Side-chain swaps in a minibinder against TusB

The starting design was a 79-residue minibinder modelled against TusB, a subunit of a sulfurtransferase complex from Gammaproteobacteria. All structures here were computed, and every verdict on binding came from a prediction rather than an experiment.

Target sequence: MDNATLHLVQQSASASSALRDCLASCQPADPIVLMHDAVYAALYKPADNEFYALRPDLEERGLLDRIDKAIHVIDYPDLVALSDRYRHNLSWF

Starting binder sequence: GNNSAYEFELKEVKSEEELQKVIEEAIKEAAKKFGEDPGKAKVRIFKKKNKYLVFITFSDSPKIFIVRVKGPEEILKEN

The two are predicted to dock like this:
């Protein structure tokens, strides 16, 4: 069980402050999962944290071939495993 | 601010009946938190082994309320 916090971000930077607030409060060891419209941030890597983006959300938006190579593409079972790996999970909406 | 984030807790269940109770309570909490009608909730459940994520959403809202669940591997194996 990792004591870092897993952050799930659900909205694009244009729709809310969720990503900005997440980046301002997270620690360097905290992984960040991009979901829904937040996957638009996967076009570049906004911070040095480990980033994950959901494949279904990327595919729906036509982004899969355009994301930053450093970002891990995952499916929902992988997200369940990530959620279990980290003691603390925060959702940003 | 507090309204932009929440920590979702791990719930332990031993049966499908306990899971349904967890889901029912989560729907009420999500509806209150998002200002939505609990009767319009949609539930999606994702699984790996004995761990689950329950996503609760409402029709025209992009917001997802999430619950972590640990339980028997077979409580959602049908269909």
């Amino acid at each position: 069980m990792d004591n870092a916090t897993l952050h799930l971000v659900q909205q694009s930077a244009s729709a809310s402050s969720a990503l900005r607030d997440c980046l301002a409060s997270c620690q360097p060891a905290d992984p960040i999962v991009l979901m829904h419209d937040a996957v638009y941030a996967a076009l570049y890597k906004p911070a040095d944290n480990e980033f994950y983006a959901l494949r279904p959300d990327l595919e729906e938006r036509g982004l899969l071939d355009r994301i930053d190579k450093a970002i891990h593409v995952i499916d929902y079972p992988d997200l369940v495993a990530l959620s279990d790996r980290y003691r603390h999970n925060l959702s940003w909406f | 601010g507090n309204n932009s984030a929440y920590e979702f807790e791990l719930k332990e269940v031993k049966s499908e009946e306990e899971l349904q109770k967890v889901i029912e309570e989560a729907i009420k909490e999500a509806a209150k938190k998002f200002g939505e009608d609990p009767g319009k909730a949609k539930v999606r459940i994702f699984k790996k082994k004995n761990k689950y994520l329950v996503f609760i959403t409402f029709s025209d809202s992009p917001k997802i309320f999430i619950v972590r669940v640990k339980g028997p591997e077979e409580i959602l194996k049908e269909n």

The binder laid its first strand and flanking loops along the target's C-terminal stretch, with backbone hydrogen bonds from binder S4, Y6 and F8 to target F93, S91 and N89, respectively. Binder K33, F34 and K63 gathered around target F93. Binder F46, K48, L53 and F55 faced the target helix bearing Y76 and V80, where binder K51 formed a salt bridge with target D84. Binder R68 hydrogen-bonded to the backbone at that helix's end and in the following loop. Each new design carried swaps in the binder and was compared with the incumbent, the best design up to that point.

Design 1 combined K33I and K48I and was predicted to be damaging. In the binder's first helix, I33 still touched target F93. On the third strand, K48 had lain across target P77 and V80, whereas I48 reached only V80. A long, flexible lysine may span this surface better than a branched isoleucine, though either swap could have been responsible.

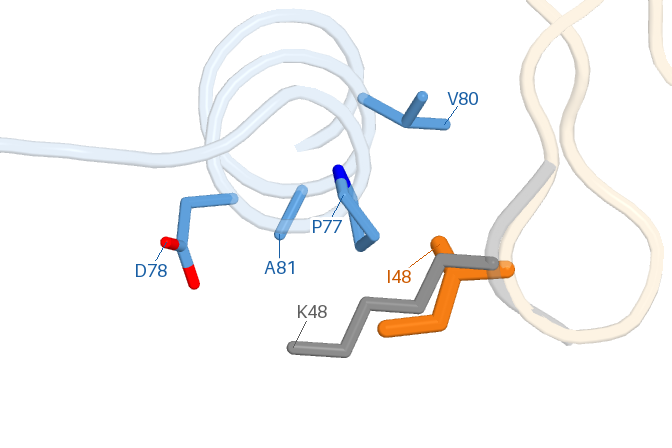
K48I beside target P77 and V80, with the old side chain in gray, the new one in orange and target residues in blue. Dashes in these pictures mark polar contacts in a single prediction; the text counts only contacts that most of the models share.

Design 2, with E7D and F34Y, also came out as damaging in the prediction. On the first strand, E7 had hydrogen-bonded to target H88 and rested against L90; the shorter aspartate kept only L90. Y34 met target F93 as phenylalanine had. The cost could have come from the reduced reach or from the added hydroxyl.

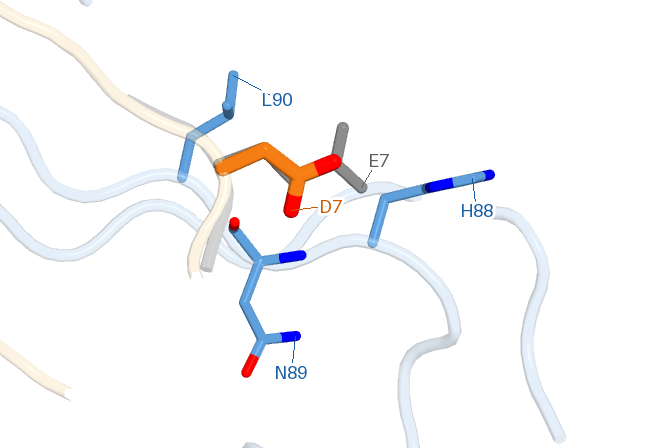
E7D near target H88, N89 and L90.

E7G and F46L together made design 3, which was predicted to be damaging. Glycine gave up target H88 and only grazed N89 and L90. On the third strand, L46 still met target Y76, but binder F55 lost its contact with that ring. Binder R44 moved against the tyrosine, apparently without compensating.

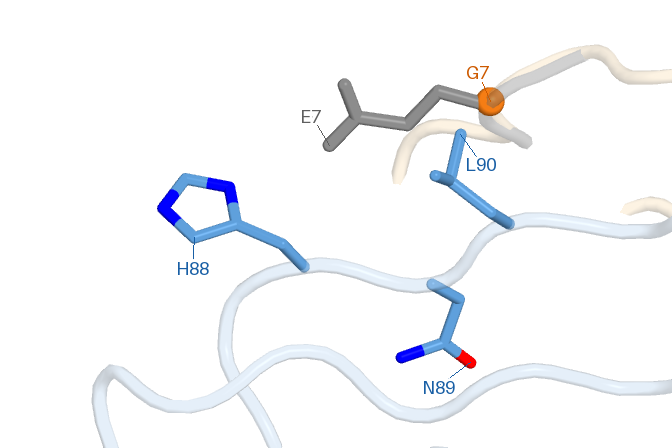
E7G near target H88, N89 and L90.

For design 4, E7K with F46L, the prediction was severely damaging. K7 touched target L90 but not H88, and binder F55 again parted from target Y76. Since design 3 shared F46L, lysine appeared less suitable than glycine at position 7 in this background, perhaps because a positive charge sat poorly beside the target's histidine.

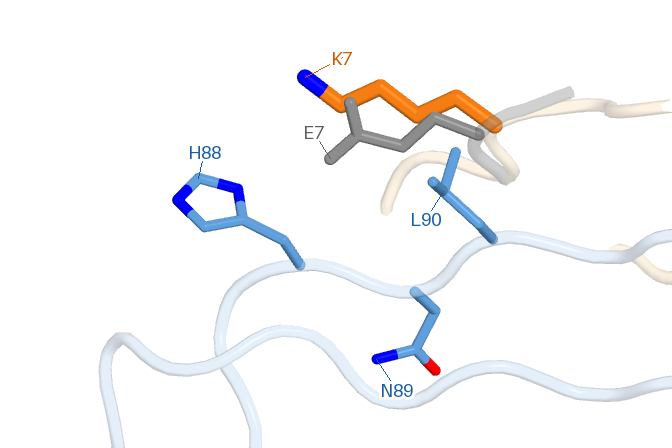
E7K near target H88, N89 and L90.

Design 5 introduced A5K and Y6K and was predicted to be advantageous. On the first strand, A5 had touched only target W92, while K5 lay against both W92 and L90, the latter no longer touched by binder E7. K6 gave up the tyrosine's packing against target S91 but kept the backbone hydrogen bond there and the contact with F93. Lysine's hydrocarbon stem can cover nonpolar surface while its charge stays in water, which may explain the gain, although neither swap was tested alone. This design became the incumbent, and both lysines were carried forward.

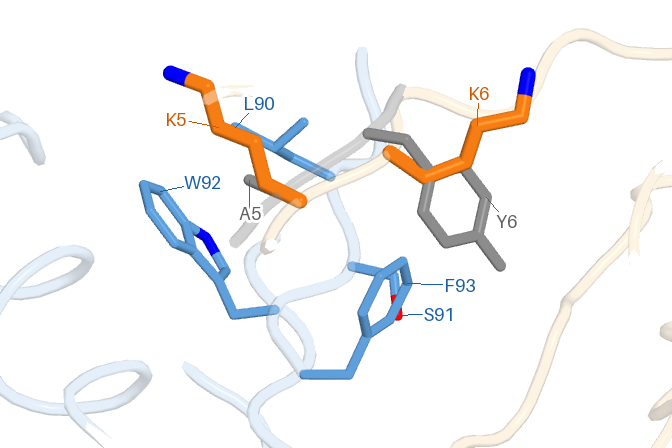
A5K and Y6K alongside target L90, S91, W92 and F93.

Design 6 made two loop swaps, S4L and P62I, with a predicted effect that was damaging. L4 kept the backbone hydrogen bond to target F93. I62 touched target Q11 as proline had and added a backbone hydrogen bond to H36. Binder K5 slipped off target L90 as binder E7 returned to it, but these small shifts did not clearly explain the result.

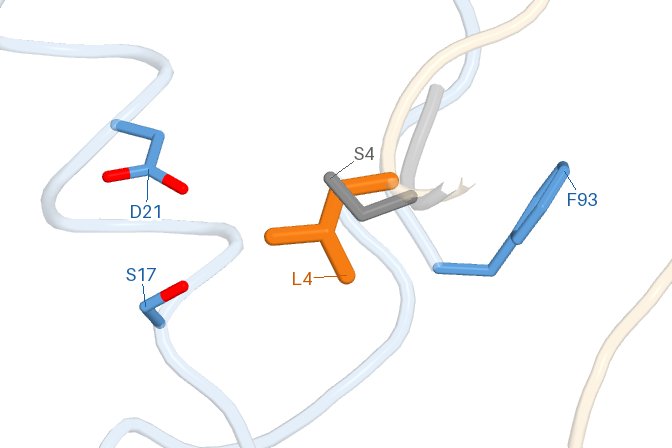
S4L near target S17, D21 and F93.

The pairing of F34M and I64T in design 7 was predicted to be damaging. M34 remained against target F93. In a binder loop, T64 kept the backbone hydrogen bond to target Q10 and gained a hydrogen bond to H36, but lost isoleucine's packing against Q10. Binder P62 also left target Q11. The new polar contact may not have repaid the lost nonpolar cover, or methionine may have been a poor substitute for the ring.

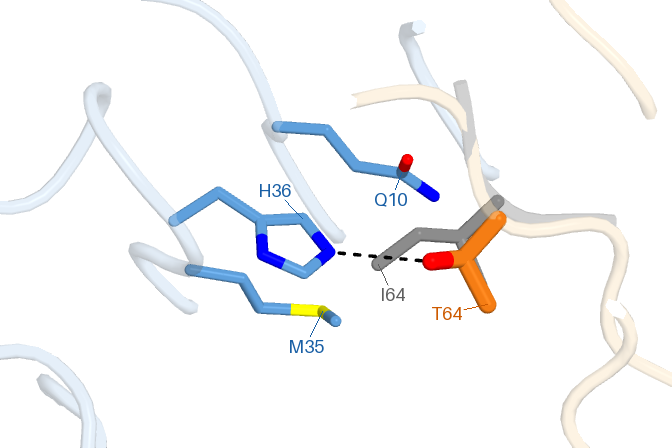
I64T near target Q10, M35 and H36.

Design 8 carried K5E and F55M and was likewise predicted to be damaging. E5 kept target W92 but lost L90, consistent with the idea that lysine's reach was useful. On the fourth strand, M55 retained both of phenylalanine's partners, target M35 and Y76, though a flexible chain might fill that space less well than a flat ring.

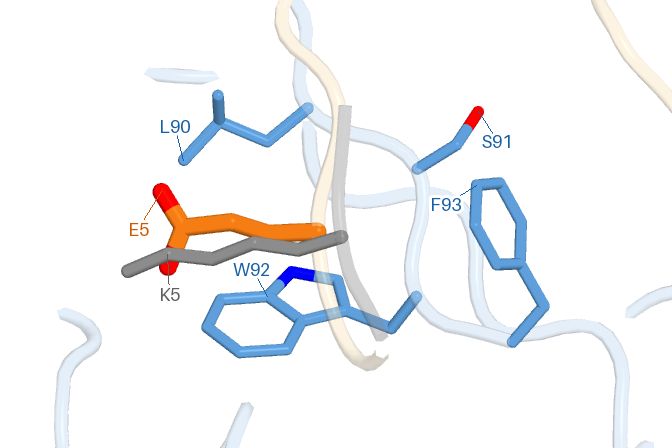
K5E alongside target L90 and W92.

With F34Y and F46K, design 9 was predicted to be severely damaging. Y34 still touched target F93, and K46 still touched target Y76, so the contacts alone did not account for the size of the drop. One possibility was that lysine brought a charge to a spot better served by ring against ring.

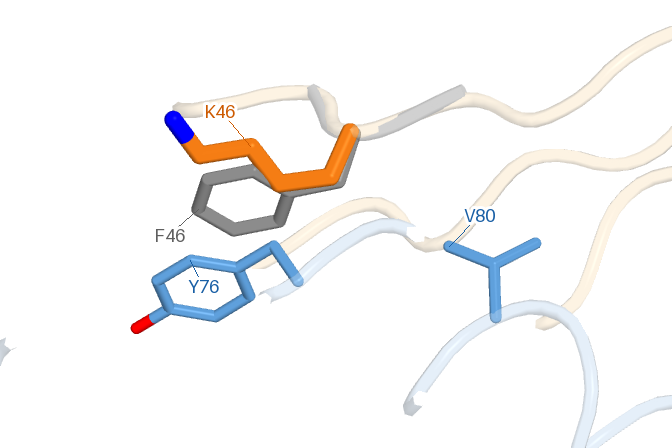
F46K near target Y76 and V80.

F55Y and R68N, in design 10, were also predicted to be severely damaging. Y55 kept target Y76 but traded M35 for L79. From the fifth strand, R68 had hydrogen-bonded to the backbone of target S83, Y86 and R87; N68 bonded only to N89. Arginine's long, many-donor side chain suits a cluster of backbone carbonyls, and losing that network was a plausible main cause, though not an isolated one.

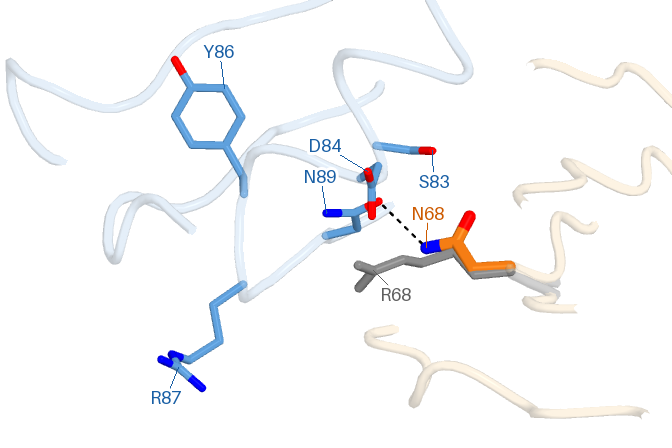
R68N near target S83, Y86, R87 and N89.

Design 11 joined F46G with K63Q, and its predicted outcome was severely damaging. Q63, in a loop, preserved the contact with target F93. G46 abandoned target Y76 and scarcely reached V80, while binder K48 lost target P77. Binder R44 came in to hydrogen-bond with Y76, but seemed a poor replacement for the missing ring. Every design that had replaced F46 had fared worse, always with a second swap present.

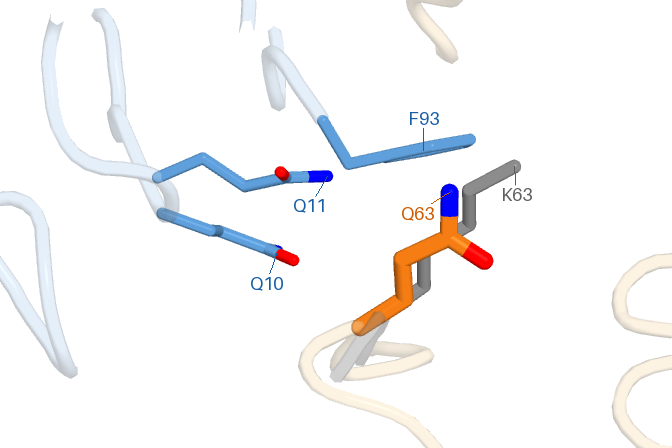
K63Q near target Q10, Q11 and F93.

In design 12, K48P and I66L were predicted to be severely damaging. K48 had covered target P77 and V80, and I66, on the fifth strand, had only brushed target L8, Q10 and S91. The variant could not be placed reliably on the target, so its contacts were unknown. Proline lacks a backbone hydrogen-bond donor and may have disrupted the third strand.

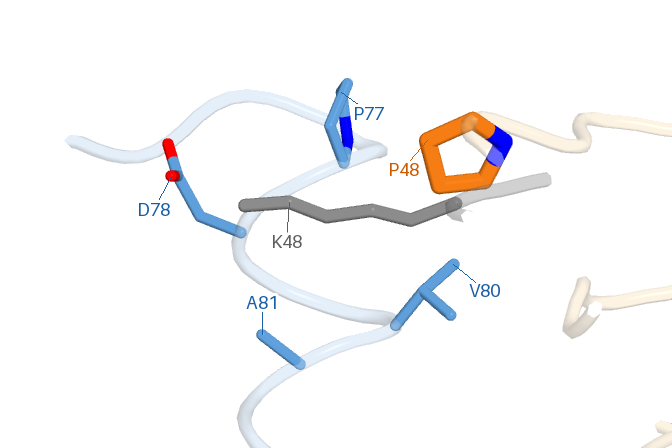
K48P near target P77 and V80.

Design 13, carrying K6E and E7I, was predicted to be tolerated, about level with the incumbent, which stayed in place. E6 lost the backbone hydrogen bond to target S91 and the contact with F93. I7 gave up target H88 but formed a backbone hydrogen bond with N89 and nestled against N89 and S91. The strand seemed to have shifted register, suggesting that the H88 bond was dispensable when the strand could pair another way.

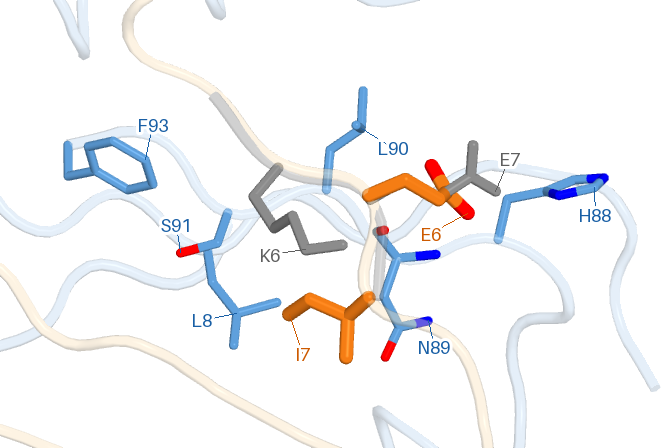
K6E and E7I alongside target H88, N89, L90, S91 and F93.

K6A and F8Y gave design 14, predicted to be damaging. A6 retained lysine's contacts with target S91 and F93. Just past the first strand, Y8 still touched target L8, N89 and S91 but lost L90, and a different hydrogen bond to N89 replaced the backbone-to-backbone one. Accommodating the hydroxyl may have pulled the main chain out of its pairing.

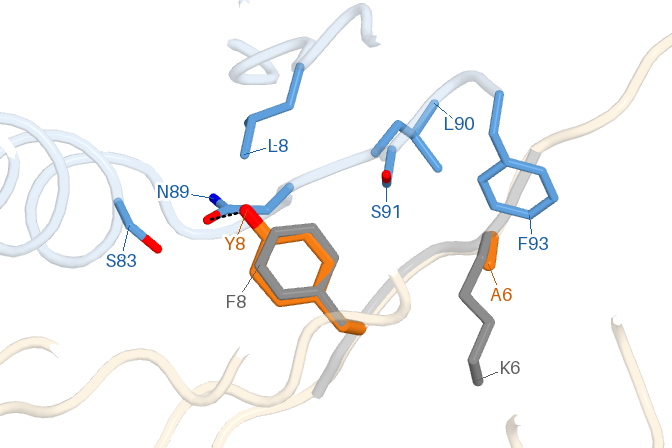
F8Y and K6A near target L8, N89, S91 and F93.

Design 15 brought in K51E and R68W and was predicted to be severely damaging. No trustworthy bound arrangement emerged, leaving only the old contacts to reason from. On the fourth strand, glutamate would put a negative charge where K51 had paired with target D84. Bulky tryptophan could hardly reproduce the hydrogen bonds of R68. Either might have sufficed.

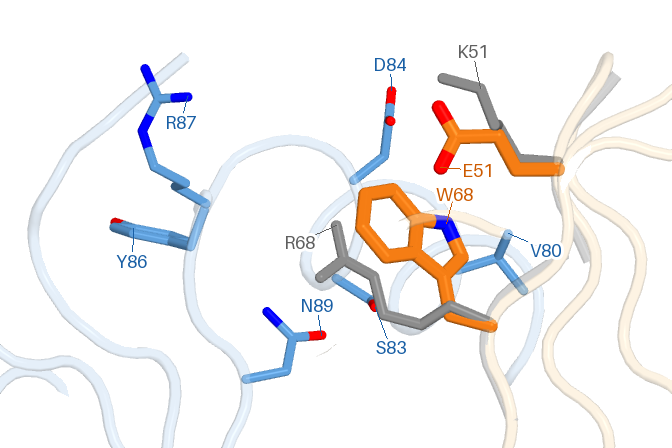
R68W and K51E near target S83, D84, Y86 and R87, with the variant laid onto the earlier design's pose.

Design 16 combined F8G and K51R and was predicted to be advantageous. G8 shed the ring's packing against target L8, N89, L90 and S91 yet kept the backbone hydrogen bond with N89. R51 preserved the salt bridge to target D84. Elsewhere, binder I66 gained contact with target M35 and binder R68 bonded to target N89, while binder E7 let go of target H88. Removing the ring may have let the surfaces settle together, or arginine may have engaged the aspartate better. Both swaps were kept.

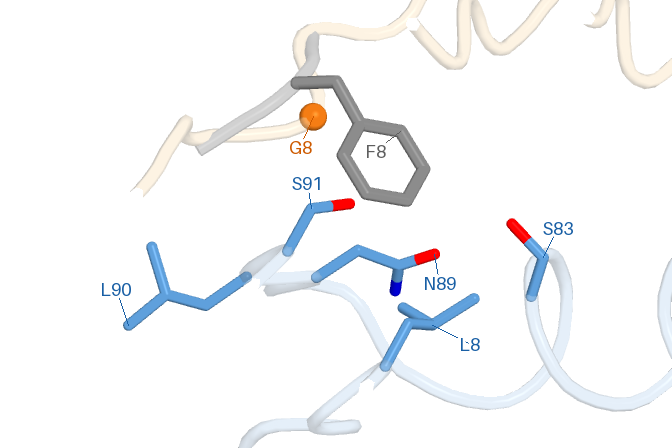
F8G near target L8, N89, L90 and S91.

Design 16 was the best overall. It carried A5K, Y6K, F8G and K51R, had a confidently modelled interface, and was predicted to bind far better than the start.

Final binder sequence: GNNSKKEGELKEVKSEEELQKVIEEAIKEAAKKFGEDPGKAKVRIFKKKNRYLVFITFSDSPKIFIVRVKGPEEILKEN

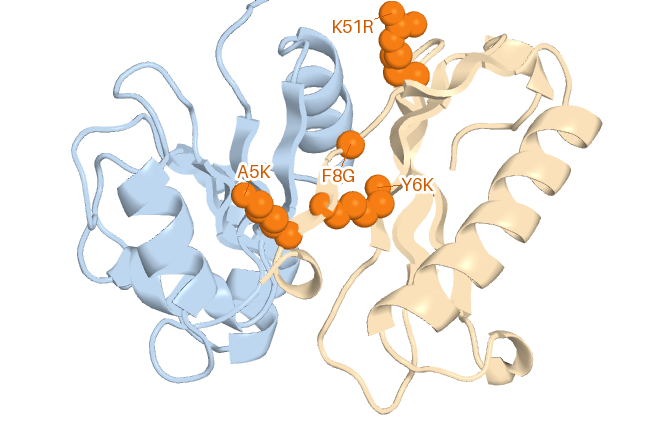
The whole final complex, with the target in pale blue, the binder in pale orange and the side chains that differ from the start as orange spheres.

Because swaps always came in pairs, the lessons for single positions remained inferences. Along target N89 to F93, the predictions favored backbone pairing, with lysines at binder 5 and 6 covering target L90, W92 and F93, and with no need for a ring at binder 8. Near target Y76 and M35, they favored keeping phenylalanine at binder 46 and 55, with lysine at binder 48 across target P77 and V80. They also favored a positive side chain at binder 51 facing target D84, and arginine at binder 68 for the backbone of target S83, Y86 and R87. The best design retained binder F34 against target F93 and binder I64 against target Q10. The predictions argued against small or charged replacements for binder F46, lysine at 7, proline at 48, a negative charge at 51, replacing R68, and adding hydroxyls to the rings at 8, 34 and 55.